User: The beta subunit of an aromatic-ring-hydroxylating dioxygenase from Betaproteobacteria offers a site where small nonpolar patches lie among aspartates and arginines. How does a minibinder cover those patches while satisfying the charges around them?

The target sequence: MDDVKLQLEVQNLYSDYVFCVDNTKFEKWRGFFTDDCVYRIVSRENFDAQNPMSTLKLEGQAMMIDRVHGMNDTIMHVPYYQRHIVSPPRIHRVENNMIHAEANYVVVRSRDDTFSEVFNTGRYLDVLVKAGETLKIKERVCVFDGDLVPNSIVYPL

The starting binder: GLSPEEERKERRKERYRKIFIKRYKAVIKYLEKEKDKQPNKEKIEKIIEYLKEEKKELKEDPDIDAYEKSDEYQALFAQILNFVVITYFQ

A model of the two together, with the target as the first chain:
């Protein structure tokens, strides 16, 4: 696989993903994942300790679909906006048609009567697979840097 | 009278009160639809009752500042959504 071309494909995937999340396109968001996907949100402390606990864990498209329906039905119209900034990815290895990649993320939140503030920082630890001409996410672990879970995480990281 | 800053904070407080009353209603409605699909209907019914009491308190207590409590409300609703997904697939 051409390293430059793969790098650009992963960057485009990450860019498209966060665009969909930040614009609340949650059906498109779940479409970035494979049928047998795993999506986890976990603190750095729990991740480093190899603790299986997660703030959120979605396994497979059936769970993703239910999460999206819950979000759409209860969409919390708190008057804030969020914006992802994602680093260029680091591709650690390609094995058995799986691409192991990592990127840093920052989510900025803005609401009434406050300056924009950092809401969450962390990293994506990803296993990506090629699905025809596109990449899909087989596994995404969002490892956030704080030891306090932001209990207001409703939108995907 | 209130200063302009105090007036702004009072308007903000009332706007957020209305927002979160609507959110409580939406989450309760969602849980009412989901409870019959869940393996643990009794737990969902207890959550619904808790949310109804919290909504009533928010609606009736003028001293509650929903803007200041907004992260607390968001956390509650996020935990309920996560719980529903987890228990449905168990």
């Amino acid at each position: 696989m051409d390293d430059v071309k793969l790098q650009l494909e992963v960057q485009n995937l990450y860019s498209d993903y966060v665009f969909c999340v930040d614009n609340t396109k949650f059906e498109k968001w779940r479409g970035f994942f494979t049928d047998d996907c795993v999506y986890r949100i976990v603190s750095r402390e729990n991740f480093d300790a190899q603790n299986p606990m997660s703030t959120l864990k979605l396994e497979g498209q059936a769970m993703m679909i239910d999460r999206v329906h819950g979000m759409n039905d209860t969409i919390m119209h708190v008057p804030y906006y969020q914006r992802h900034i994602v680093s260029p990815p680091r591709i650690h290895r390609v094995e058995n048609n799986m691409i192991h990649a990592e990127a840093n993320y920052v989510v900025v939140r803005s609401r009434d009567d406050t300056f924009s503030e950092v809401f969450n920082t962390g990293r994506y630890l990803d296993v990506l697979v090629k699905a025809g001409e596109t990449l899909k996410i087989k596994e995404r672990v969002c490892v956030f840097d704080g030891d306090l879970v932001p209990n207001s995480i409703v939108y995907p990281l | 009278g209130l200063s302009p800053e105090e007036e702004r904070k009072e308007r903000r407080k009332e706007r957020y009160r209305k927002i979160f009353i609507k959110r409580y209603k939406a989450v309760i409605k969602y849980l009412e639809k989901e409870k019959d699909k869940q393996p643990n209907k009794e737990k969902i019914e207890k959550i619904i009752e808790y949310l109804k009491e919290e909504k009533k308190e928010l609606k009736e207590d003028p001293d509650i500042d929903a803007y200041e409590k907004s992260d607390e409300y968001q956390a509650l609703f996020a935990q309920i959504l996560n719980f529903v997904v987890i228990t449905y697939f168990q």

Reply: It starts by laying its first and third helices, plus a loop, against a target helix and the neighboring loops. All the structures and binding outcomes discussed here come from computation, and none is a measurement.

User: What happens with glycine in place of the binder's Tyr16, isoleucine in place of Ala75 and tyrosine in place of Phe77?

Reply: Tyr16, in the first helix, rests on target Pro79. In the third, Ala75 meets target Asn151, while Phe77 has no consistent partner. This variant ranks far worse, so the start remains the current lead. No reliable pose emerges; glycine may both remove packing and loosen the helix, but its effect is not isolated.

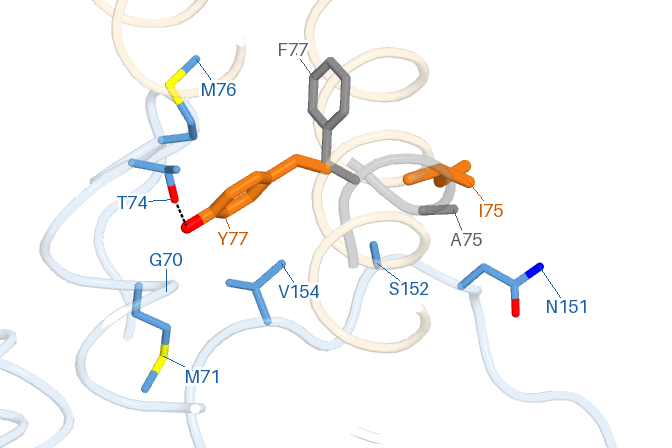
Isoleucine in place of Ala75 and tyrosine in place of Phe77 near target Met71 and Asn151, with old side chains gray, new ones orange and target residues blue. These views use one predicted model apiece and draw its polar contacts as dashes; the text goes by what most predictions agree on, which may be fewer bonds.

User: And lysine in place of Arg8, asparagine in place of Tyr67 and glutamine in place of Ala75?

Reply: Arg8 grazes target Asp113, and Ala75 meets target Asn151. The loop residue Tyr67 lies against target Arg111 and Asp112, hydrogen-bonding to the latter's backbone. The calculation disfavors the set. The binder's placement is uncertain, though asparagine may be too short to replace the ring.

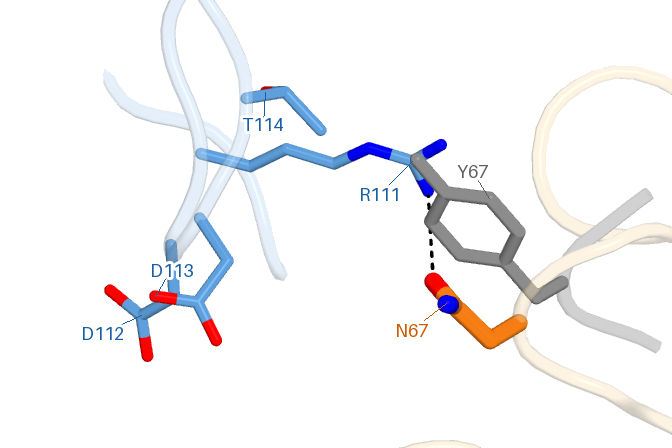
Asparagine in place of Tyr67, beside target Arg111 and Asp112.

User: What about histidine in place of Phe89?

Reply: Phe89, ending the third helix, touches target Ala62, Met63 and Asp66. The mutation is predicted to be beneficial and enters the current lead. Histidine keeps the alanine and methionine contacts and hydrogen-bonds to Asp66, so a polar ring probably suits this partly charged patch. Binder Leu81 also gains contact with target Arg67 and Met71.

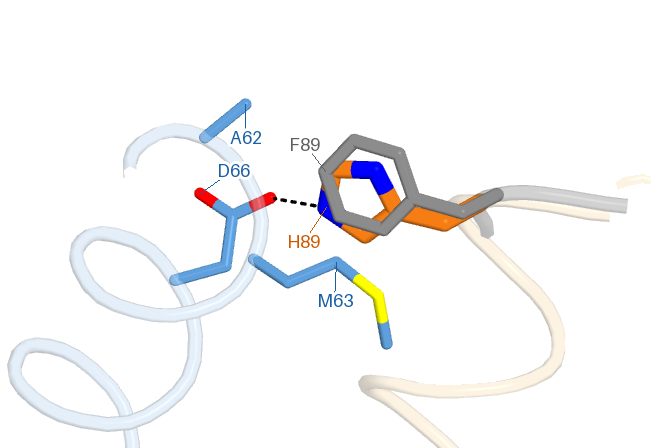
Histidine in place of Phe89, beside target Ala62, Met63 and Asp66.

User: How about lysine in place of Arg12, methionine in place of Tyr67 and tyrosine in place of His89?

Reply: Arg12 forms a salt bridge with target Asp113, Tyr67 hydrogen-bonds to target Arg111 and Asp112, and His89 to target Asp66. The variant scores far below the current lead. Without a dependable pose, I can only infer that disturbing both ends of the interface is costly.

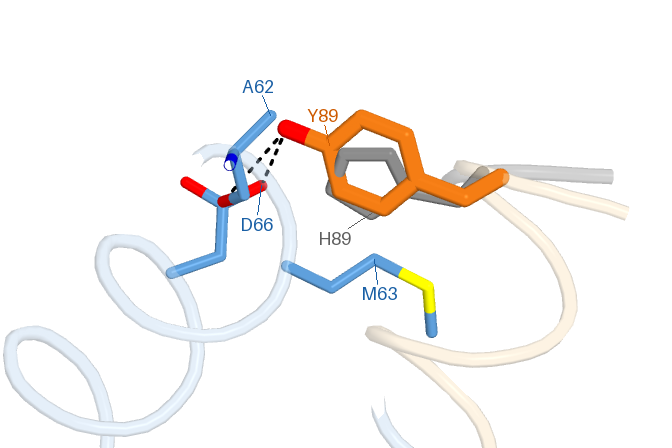
Tyrosine in place of His89, near target Ala62, Met63 and Asp66.

User: And tyrosine in place of Gln74, threonine in place of Ala78 and glutamine in place of Asn82?

Reply: Gln74 touches target Tyr80, Ala78 touches target Ser152, and Asn82 hydrogen-bonds to target Arg67. Together the mutations are predicted to be strongly deleterious. Three larger side chains may crowd this helix face, but there is no trustworthy structure to check.

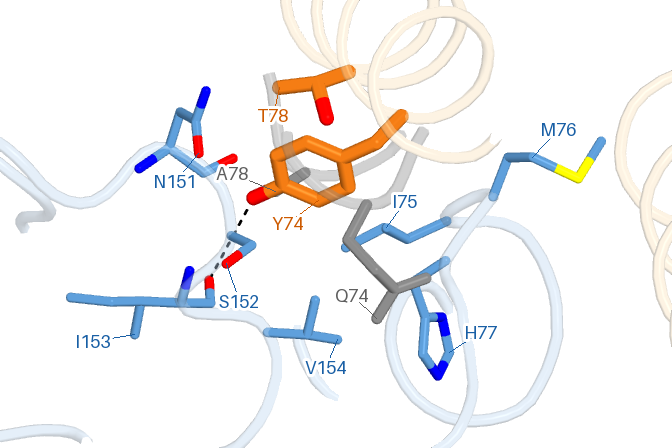
Tyrosine in place of Gln74 and threonine in place of Ala78, near target His77, Ser152 and Val154.

User: What of arginine in place of Gln74 and threonine in place of Tyr88?

Reply: Gln74 leans on target Tyr80, and Tyr88 on target Asp66. The pair is predicted to be neutral and is not kept. Arginine still reaches Tyr80, while threonine only brushes Asp66, suggesting that the ring at binder position 88 is dispensable.

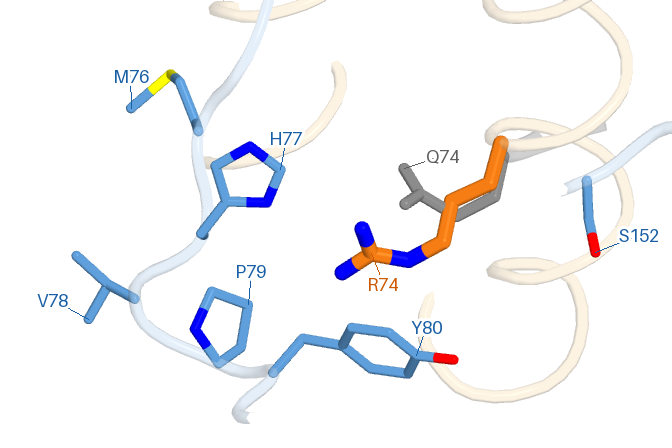
Arginine in place of Gln74, near target Val78, Tyr80 and Ser152.

User: And tryptophan in place of Ile19, asparagine in place of Ala78 and phenylalanine in place of His89?

Reply: Ile19 contacts target His77 and Pro79, Ala78 meets target Ser152, and His89 bonds to target Asp66. This variant ranks worse. Tryptophan adds target Val78, and asparagine hydrogen-bonds to target Arg67 and the backbone of Asn151 and Ile153. However, the Asp66 bond disappears and binder Phe20 leaves Pro79, losses that may outweigh the gains.

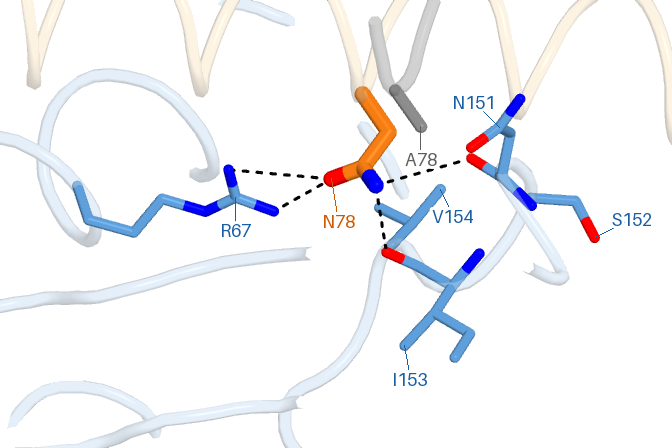
Asparagine in place of Ala78, near target Arg67, Asn151 and Ile153.

User: What about glutamine in place of Arg23 and lysine in place of Tyr88?

Reply: Arg23 hydrogen-bonds to the target backbone at Thr74 and Met76, while Tyr88 rests on target Asp66. The calculation favors this pair, and both join the current lead. Glutamine retains the Thr74 bond, and lysine adds a salt bridge to Asp66. That charge pairing is a plausible cause, though neither mutation appears alone.

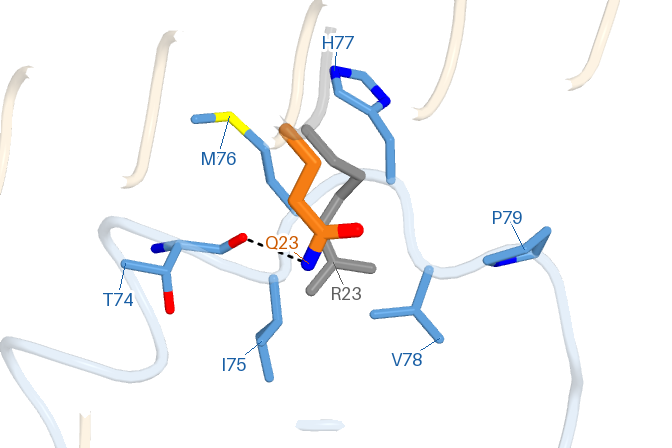
Glutamine in place of Arg23, near target Thr74 and Met76.

User: And valine in place of Ile19?

Reply: Ile19 now sits against target Pro79. The variant ranks about level, and isoleucine stays. Valine touches target His77 instead, apparently trading one small contact for another.

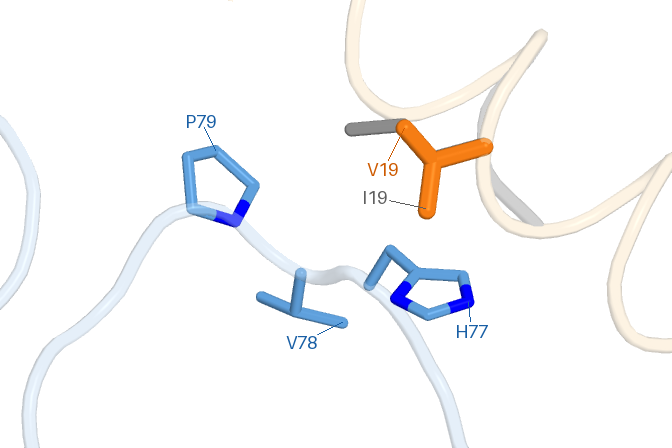
Valine in place of Ile19, beside target His77 and Pro79.

User: How does glutamine in place of Val85 fare?

Reply: Val85 lies against target Asp66 and Arg67. The mutation is predicted to be deleterious. Glutamine contacts target Leu58 and Arg67 and bonds to the backbone of Met63, which may not repay the cost of stripping water from its amide.

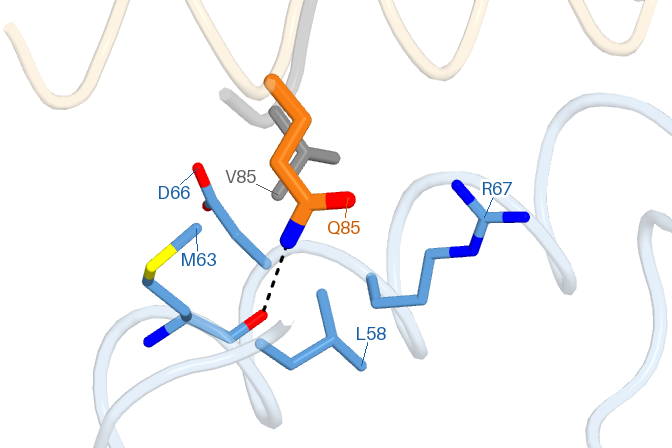
Glutamine in place of Val85, among target Leu58, Met63 and Arg67.

User: And glycine in place of Asn82 with tyrosine in place of Lys88?

Reply: Asn82 touches target Leu56 and hydrogen-bonds to target Arg67; Lys88 pairs with target Asp66. This variant ranks far worse. Glycine scarcely reaches Arg67, and tyrosine meets Asp66 without a salt bridge. Losing both polar links probably matters, and glycine may also destabilize the helix.

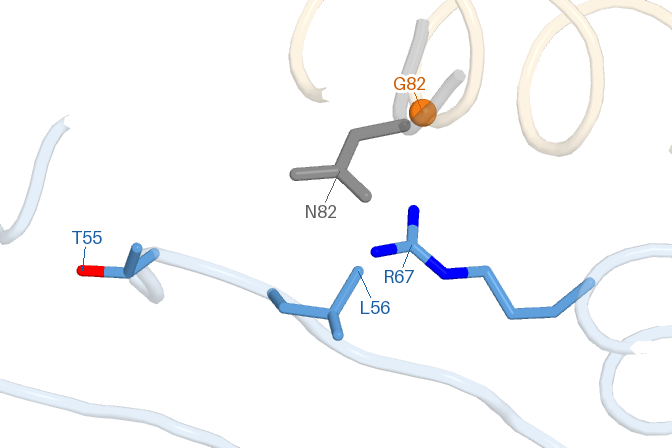
Glycine in place of Asn82, near target Leu56 and Arg67.

User: What about methionine in place of Tyr16, leucine in place of Ala75 and valine in place of Leu81?

Reply: Tyr16 touches target Pro79 and bonds to target Asp112, Ala75 meets target Ser152, and Leu81 covers target Arg67, Gly70 and Met71. The result is predicted to be neutral, leaving the current lead unchanged. Methionine keeps only Pro79 and valine only Gly70, while leucine finds target Val149, so gains may offset losses.

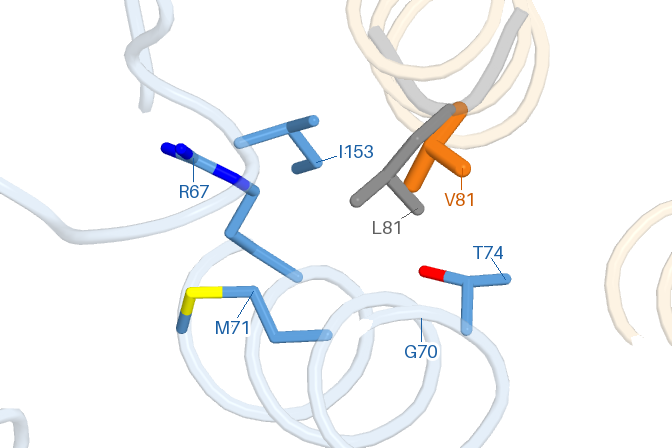
Valine in place of Leu81, near target Arg67, Gly70 and Met71.

User: And glutamate in place of Asn40, leucine in place of Gln74 and aspartate in place of Ile86?

Reply: Asn40, in a loop, has no lasting target contact. Gln74 skims target Val78, Ser152 and Val154, and Ile86 skims target Lys57 and Met63. The variant scores above the current lead and replaces it. Leucine settles against target Val78, Tyr80, Ser152 and Val154, while neither acid gains a contact. Filling that largely nonpolar patch is the likeliest reason, though leucine's contribution is not isolated.

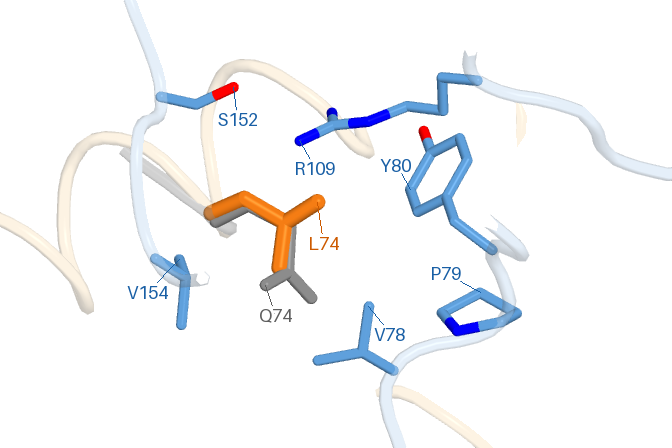
Leucine in place of Gln74, among target Val78, Tyr80, Ser152 and Val154.

User: What of proline in place of Arg12, aspartate in place of Glu34 and lysine in place of Asp86?

Reply: Arg12 pairs with target Asp113, Glu34 has no regular partner, and Asp86 grazes target Lys57 and Met63. The calculation disfavors this variant. Proline touches Asp113 without the salt bridge, and binder Tyr16 and Tyr67 lose their packing against target Asp112. The other new residues make no stable contact, so lost charge and helix distortion from proline are reasonable suspects.

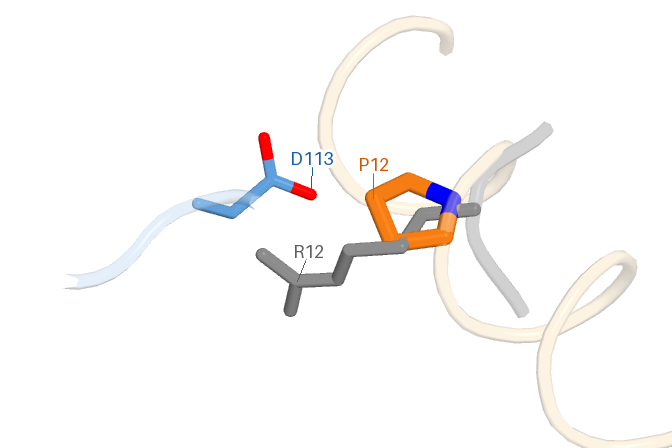
Proline in place of Arg12, beside target Asp113.

User: And histidine in place of Asp86?

Reply: Asp86 only brushes target Lys57 and Met63. The variant scores about the same, so aspartate remains. Histidine hardly reaches Met63, which fits a peripheral position where negative charge seems unnecessary.

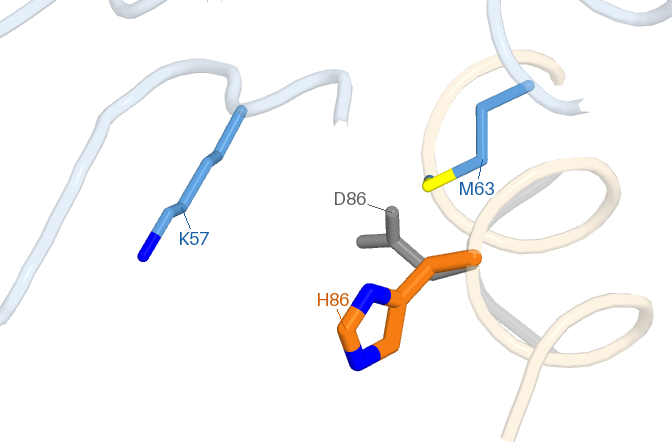
Histidine in place of Asp86, near target Lys57 and Met63.

User: How about lysine in place of Asp71, isoleucine in place of Leu81 and arginine in place of Lys88?

Reply: Asp71 pairs with target Arg109, Leu81 covers target Arg67, Gly70 and Met71, and Lys88 pairs with target Asp66. The combination ranks worse and is not kept. Lysine switches to target Glu117, isoleucine exchanges target Met71 for Thr74, and arginine preserves the Asp66 bridge. Placing a positive charge near Arg109 or losing the methionine contact could explain the drop.

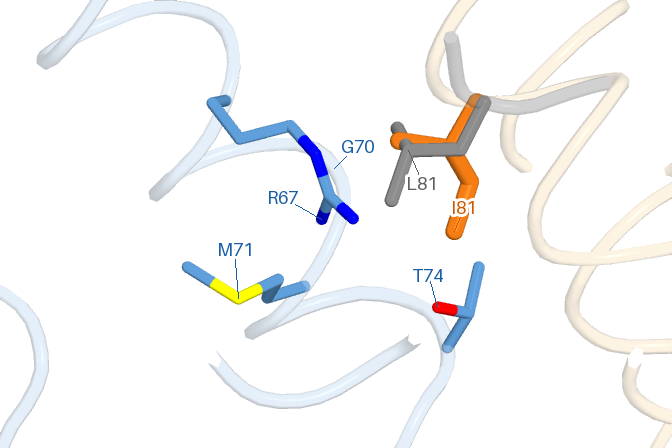
Isoleucine in place of Leu81, near target Arg67, Gly70, Met71 and Thr74.

User: Which design ranks best overall?

Reply: The variant carrying Gln23, Glu40, Leu74, Asp86, Lys88 and His89. It ranks far better than the start, and its interface is predicted with confidence.

Its sequence: GLSPEEERKERRKERYRKIFIKQYKAVIKYLEKEKDKQPEKEKIEKIIEYLKEEKKELKEDPDIDAYEKSDEYLALFAQILNFVVDTKHQ

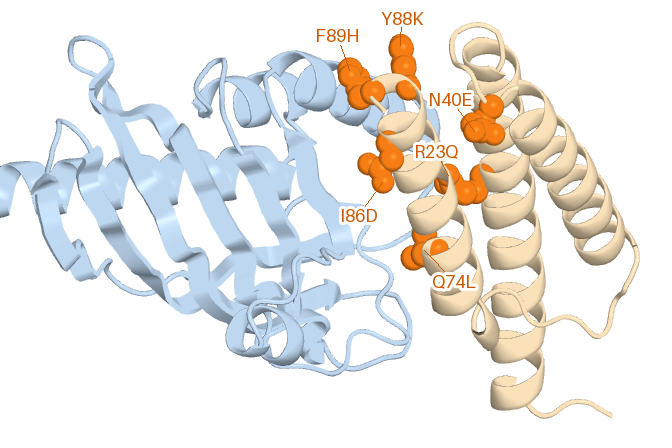
The whole complex, with the target pale blue, the binder pale orange and side chains that differ from the start as orange spheres.

User: What does this target want from a binder?

Reply: The predictions favor nonpolar packing bordered by matched polar groups. On the binder's third helix, that means leucine at 74 for the patch around target Val78 and Val154, and nonpolar residues at 81 and 85 against the target helix. Histidine at 89 hydrogen-bonds to target Asp66, with lysine at 88 supplying a countercharge. Among the retained mutations, only the histidine shows a benefit by itself.

The favored design also keeps binder Arg8, Arg12 and Arg15 facing target Asp112 and Asp113, with binder Tyr67 against the same loop. Binder Lys33, Asp71 and Asn82 pair with target Asp73, Arg109 and Arg67, respectively. Binder Tyr16, Ile19 and Phe20 cover target Pro79, while binder Gln23, Val27 and Tyr30 surround target Thr74.

Binder positions 19 and 86 tolerate some change. The calculation disfavors glutamine at 85, as well as combinations that put glycine or proline in the contacting helices, replace Tyr67, enlarge Ala78 or reverse the charge at 71. A new hydrogen bond does not by itself ensure better predicted binding.